Student: The target is the cell division coordinator CpoB: MKLKRFPFIIILAHLLGCGAYESQLNDSIEVHNQGIESRVNALEEEVNQLKEELSQMSIKNIENESLITKEESEKKVKSSHSQNAKEDFESSFELLRKGDYVSAEVALRDYIESFPQATYTDDAKFWLAESLYAQAKFSEALEIFNQIIDQYPDSEKMMESILKSGFSHQELGDLKTAKAIFQRVIREFPNSSASSLASERLNKIGQ

The starting minibinder is: MTPEQRARIEELLRQYEEQGQAYIRSLQAMLEAVRRNPDPEETIALLADVEGNRAALEELDRRIQAILEEARR

This is the structural model for those sequences.
Amino acid sequence: MKLKRFPFIIILAHLLGCGAYESQLNDSIEVHNQGIESRVNALEEEVNQLKEELSQMSIKNIENESLITKEESEKKVKSSHSQNAKEDFESSFELLRKGDYVSAEVALRDYIESFPQATYTDDAKFWLAESLYAQAKFSEALEIFNQIIDQYPDSEKMMESILKSGFSHQELGDLKTAKAIFQRVIREFPNSSASSLASERLNKIGQ
Amino acid sequence: MTPEQRARIEELLRQYEEQGQAYIRSLQAMLEAVRRNPDPEETIALLADVEGNRAALEELDRRIQAILEEARR
Repeated sequence: MKLKRFPFIIILAHLLGCGAYESQLNDSIEVHNQGIESRVNALEEEVNQLKEELSQMSIKNIENESLITKEESEKKVKSSHSQNAKEDFESSFELLRKGDYVSAEVALRDYIESFPQATYTDDAKFWLAESLYAQAKFSEALEIFNQIIDQYPDSEKMMESILKSGFSHQELGDLKTAKAIFQRVIREFPNSSASSLASERLNKIGQ
Repeated sequence: MTPEQRARIEELLRQYEEQGQAYIRSLQAMLEAVRRNPDPEETIALLADVEGNRAALEELDRRIQAILEEARR
């Protein structure tokens, strides 16, 4: 699924009325849009190419696993059920790979309700929060990230959940809390991709 | 346009530039991470960041449009 094109403020600026202030405002909007739009267009094209490459890799992996599973399943295929927590989690994750965050949210909530104590429940909560975050539902995402942090101290998603709670606070305008969380990520997870992202966000808050 | 509306638009444009830079950085971070290590789970998480930043920009655009519509009244 391709990313949508970047924002449309230029069209908005041409709707303003006459006046020295309004002309100044239109010029400022155009400068912001031109500088951001050209950089974004180049990056989005690269991201879309990578999304297509990852999709082709995943399709090959799924086709190979499907062939193997089909051969093995020809002996037990009719006994396979959606109650297999691993298979249900992987089906929900497929929706994330397609960028269908709305359907992924629904499927992951159903997974968590159906398998509240399964091996992948903390992972399912993490991807539920990511699906919410991708929809700009930052308050809901924050609540789920905090549940992971508070209830699953040994989760493999701990580092990312802390980082994303910081992102969520920043989007919600709580810059004091976001700053403290980014400092925590840098301190607790040095030399990680999370600490690099936290450092970038922290530097922007300081400016 | 009232001075209050001008002040609101100027603040929203500042937030829009900040969010635009965050969006650009999330695109760059995703590309860098994928080229360094093609891990599908990490890439999907970074795409969620990209999409969240895009959605936040769209909300700021809607808010700016709403004020401009008020000013045309």

How does it sit?

Tutor: Binder helix 1 lays I24, L27, L31 and V34 along a target helix bearing V40, L43, V47 and L50. Helix 2 reaches target F93, W127, A134 and F167. All structures and binding effects here are computed estimates, untested by experiment.

Student: Compared with the start, our first incumbent, does L31Y improve binding?

Tutor: No, predicted binding declines. Binder L31 rests against target E46, V47 and L50. The tyrosine design cannot be placed reliably, so I can only infer that the ring is too bulky there.

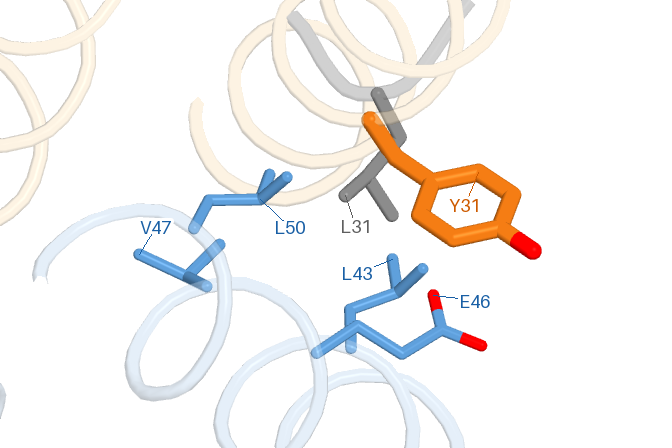
L31Y beside target E46, V47 and L50, with the old side chain gray, the new one orange and target residues blue. Dashes in these pictures mark polar contacts in a single prediction; only those that persist from model to model count as bonds in the text.

Student: Would ordering D61L give me a better binder?

Tutor: No, an equivalent one is predicted. Binder D61 touches target I9, and leucine adds target F6. Other contacts come and go, so the changes may cancel.

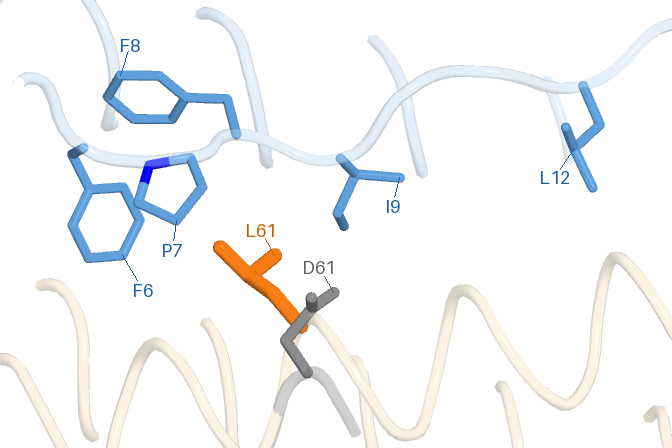
D61L with target F6 and I9.

Student: Does the A29E design bind more tightly than the incumbent?

Tutor: Yes, far more tightly in the prediction, and it becomes the incumbent. Binder A29 only grazes target L197. Glutamate lies against target L197 and R201 and forms a salt bridge with R201. Its reach and charge apparently outweigh having the target's acidic E200 nearby.

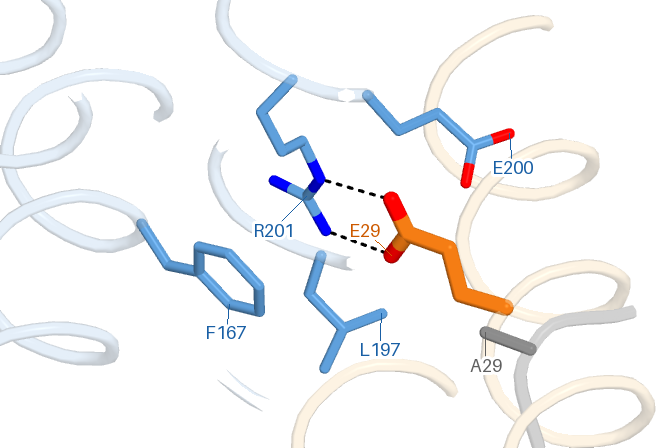
A29E with target L197, E200 and R201.

Student: Does E42L retain, exceed or fall short of the incumbent's binding?

Tutor: It is predicted to exceed it, so E42L is carried forward. Binder E42 hydrogen-bonds to target S193, whereas leucine touches both S193 and L197. Covering a hydrophobic side chain may be worth more than a hydrogen bond that water could also supply.

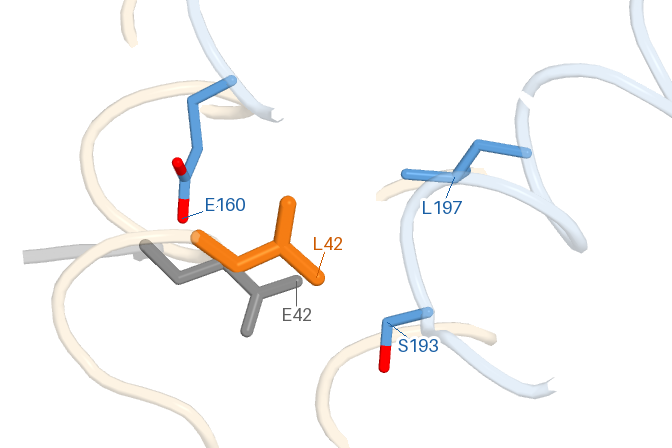
E42L with target S193 and L197.

Student: Would you expect I9V to help the binder engage?

Tutor: No, modeled engagement seems unaffected. In the incumbent, binder I9 has no consistent target contact, and valine makes none either, so trimming it probably costs little.

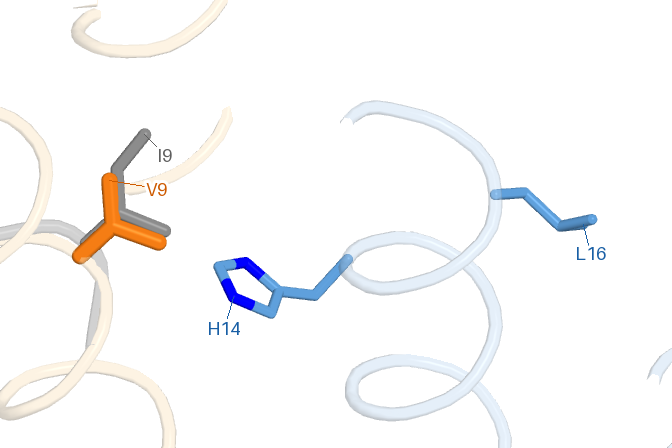
I9V with target H14 and L16.

Student: Does G52R improve on the incumbent?

Tutor: No, predicted binding declines sharply. Binder G52 makes a backbone-to-backbone hydrogen bond with target A134. Such a close approach probably leaves no room for a long side chain, though the arginine design has no dependable placement to confirm that.

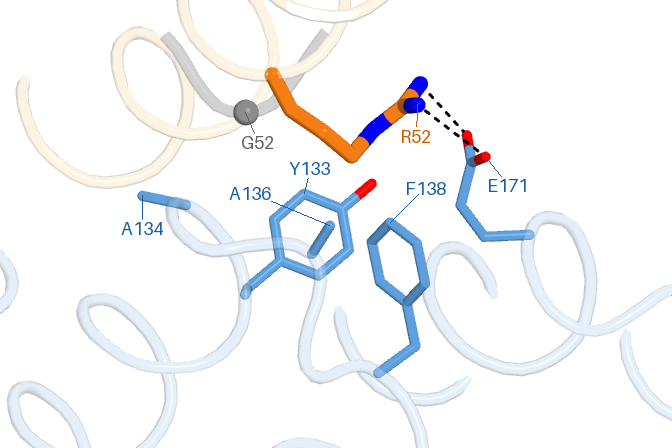
G52R with target Y133, A134 and A136.

Student: Would D49F give me a better binder than I have now?

Tutor: No, a far worse one is predicted. Binder D49 hydrogen-bonds to target Y133, touches F167 and forms a salt bridge with R201. Phenylalanine can make neither polar interaction. That is a plausible cause, but how this design sits is uncertain.

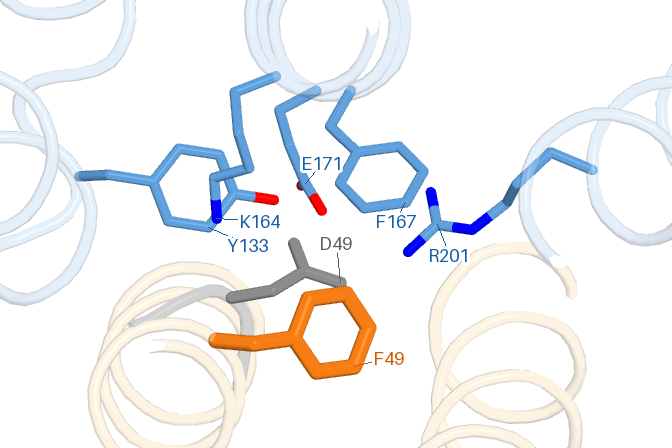
D49F with target Y133, F167 and R201.

Student: Does A56M tighten binding?

Tutor: No, computed binding is weaker. Binder A56 sits against target F138. Methionine adds target A136, but elsewhere binder L42 loses target L197 and binder N37 loses a hydrogen bond to target S193. The larger side chain may nudge the helix out of position.

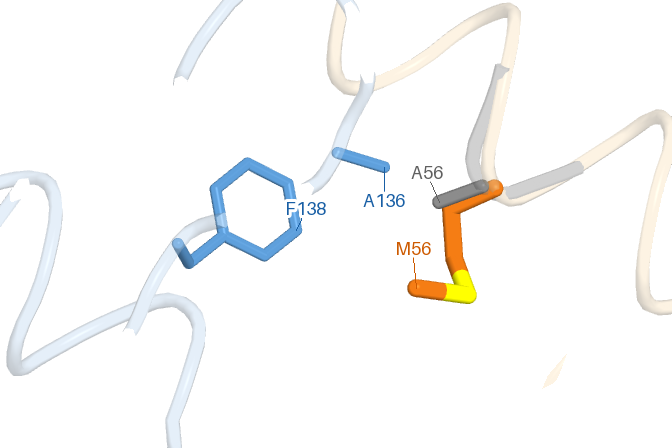
A56M with target A136 and F138.

Student: Does P40E match, exceed or fall short of the incumbent?

Tutor: It exceeds it in predicted binding, and joins A29E and E42L. Binder P40 touches target I62, while glutamate lies against target R97 and forms a salt bridge. Binder I44 also regains target F93. The new charge pair likely contributes, and glutamate generally suits the start of a helix.

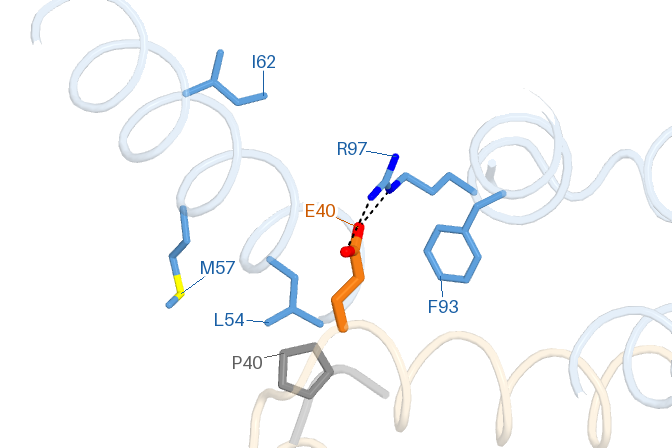
P40E with target I62, F93 and R97.

Student: Should L47V help engagement?

Tutor: No, it is expected to hinder it. Both side chains touch target K51, so that contact doesn't explain the result. Neighboring binder L46 loses target L197, among other changes. Valine is shorter and less favorable in helices, which might loosen the fit.

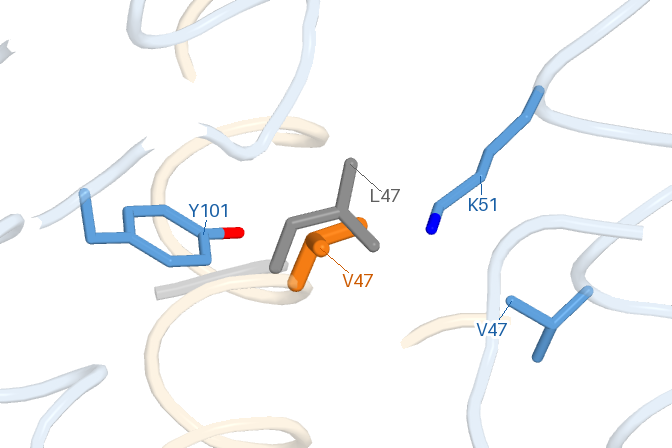
L47V with target V47, K51 and Y101.

Student: Is binding improved with E41F?

Tutor: No, it declines in the prediction. Binder E41 leans on target W127 and forms a salt bridge with K157. Phenylalanine touches both without the charge pair, and binder E40 loses its packing against target R97. Either lost charge or added bulk could matter, and this design alone cannot separate them.

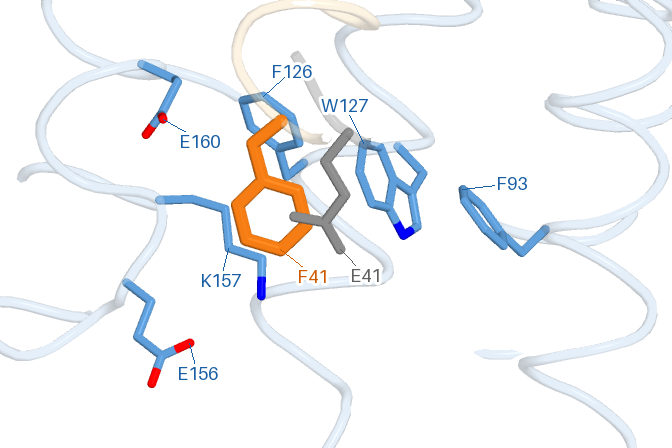
E41F with target W127 and K157.

Student: Would E51A be a better binder to order?

Tutor: No, it is modeled as equivalent. Binder E51 touches target M1, Y101 and A134, and alanine keeps the last two. The acidic group seems dispensable, but the incumbent stays.

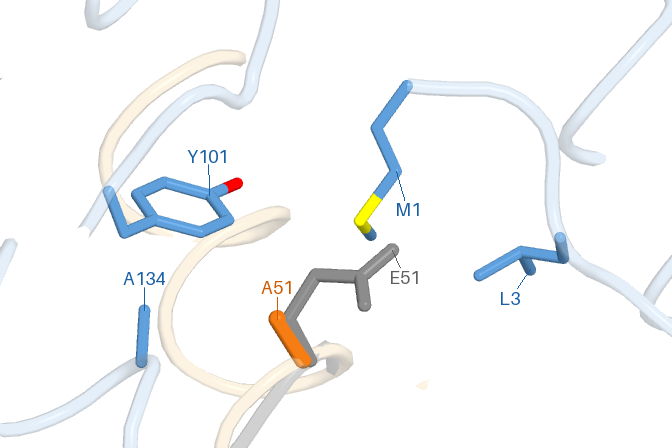
E51A with target M1, Y101 and A134.

Student: Does the L27Y design hold the target more tightly?

Tutor: No, predicted binding is weaker. Binder L27 nestles among target L43, E44 and V47. Tyrosine keeps L43 and V47 and reaches target L3, but binder Y23 loses its hydrogen bond to target E44, and binder I24 loses target V40. The ring may displace its neighbors.

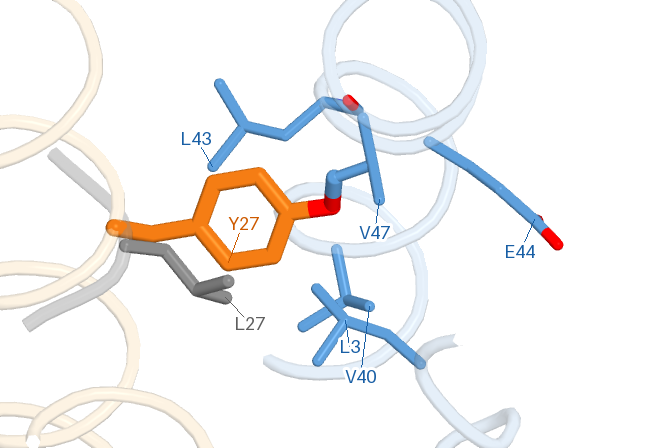
L27Y with target L3, L43, E44 and V47.

Student: Does E41A retain the incumbent's binding, exceed it or fall short?

Tutor: It retains it in the prediction, so the incumbent stands. Alanine gives up target W127 and the salt bridge, while touching target K157 and E160. Since that bridge appears expendable, the setback with E41F more likely reflects bulk than lost charge.

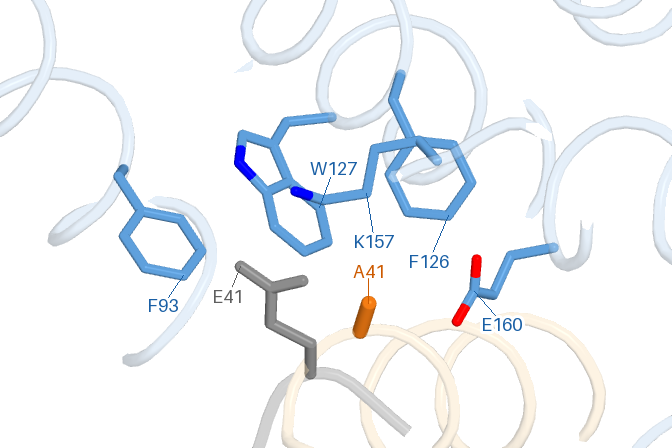
E41A with target W127, K157 and E160.

Student: Would you expect Y23K to help?

Tutor: No, it is predicted to hinder engagement severely. Binder Y23 lies against target V40 and E44 and hydrogen-bonds to E44. Lysine instead pairs with target E171, the binder shifts, and binder Q19 loses its hydrogen bond to E171. The new salt bridge apparently cannot replace the tyrosine's fit.

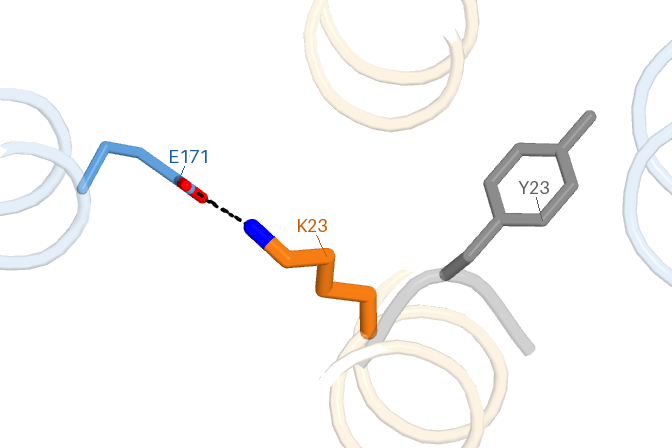
Y23K with target E171, the old binder laid onto the new pose.

Student: Which design is best overall?

Tutor: A29E/P40E/E42L, predicted to bind far better than the start, with a confidently modeled interface. Its sequence is: MTPEQRARIEELLRQYEEQGQAYIRSLQEMLEAVRRNPDEELTIALLADVEGNRAALEELDRRIQAILEEARR

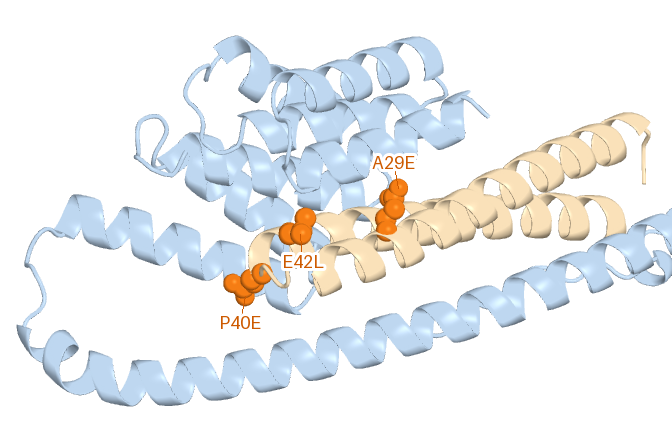
The final complex, with the target pale blue, the binder pale orange and the A29E/P40E/E42L side chains as orange spheres.

Student: What does this target want from a binder?

Tutor: On binder helix 1, the predictions favor tyrosine at 23 and leucines at 27 and 31, fitted against the target helix from V40 to L50. They also favor acidic residues facing target arginines: binder E29 and D49 at R201, and binder E40 at R97.

On helix 2, they favor keeping G52 and A56 small near target A134 and F138, and prefer leucine at 42 and 47. Binder L42 has no steady contact in the final model, so its role is less certain. Binder positions 9, 51 and 61 tolerate the mutations tried, and 41 accepts alanine.

They argue against aromatic rings at binder positions 27, 31, 41 and 49, long side chains at 52 and 56, valine at 47 and lysine at 23. An added contact seems worthwhile only when the surrounding fit can accommodate it.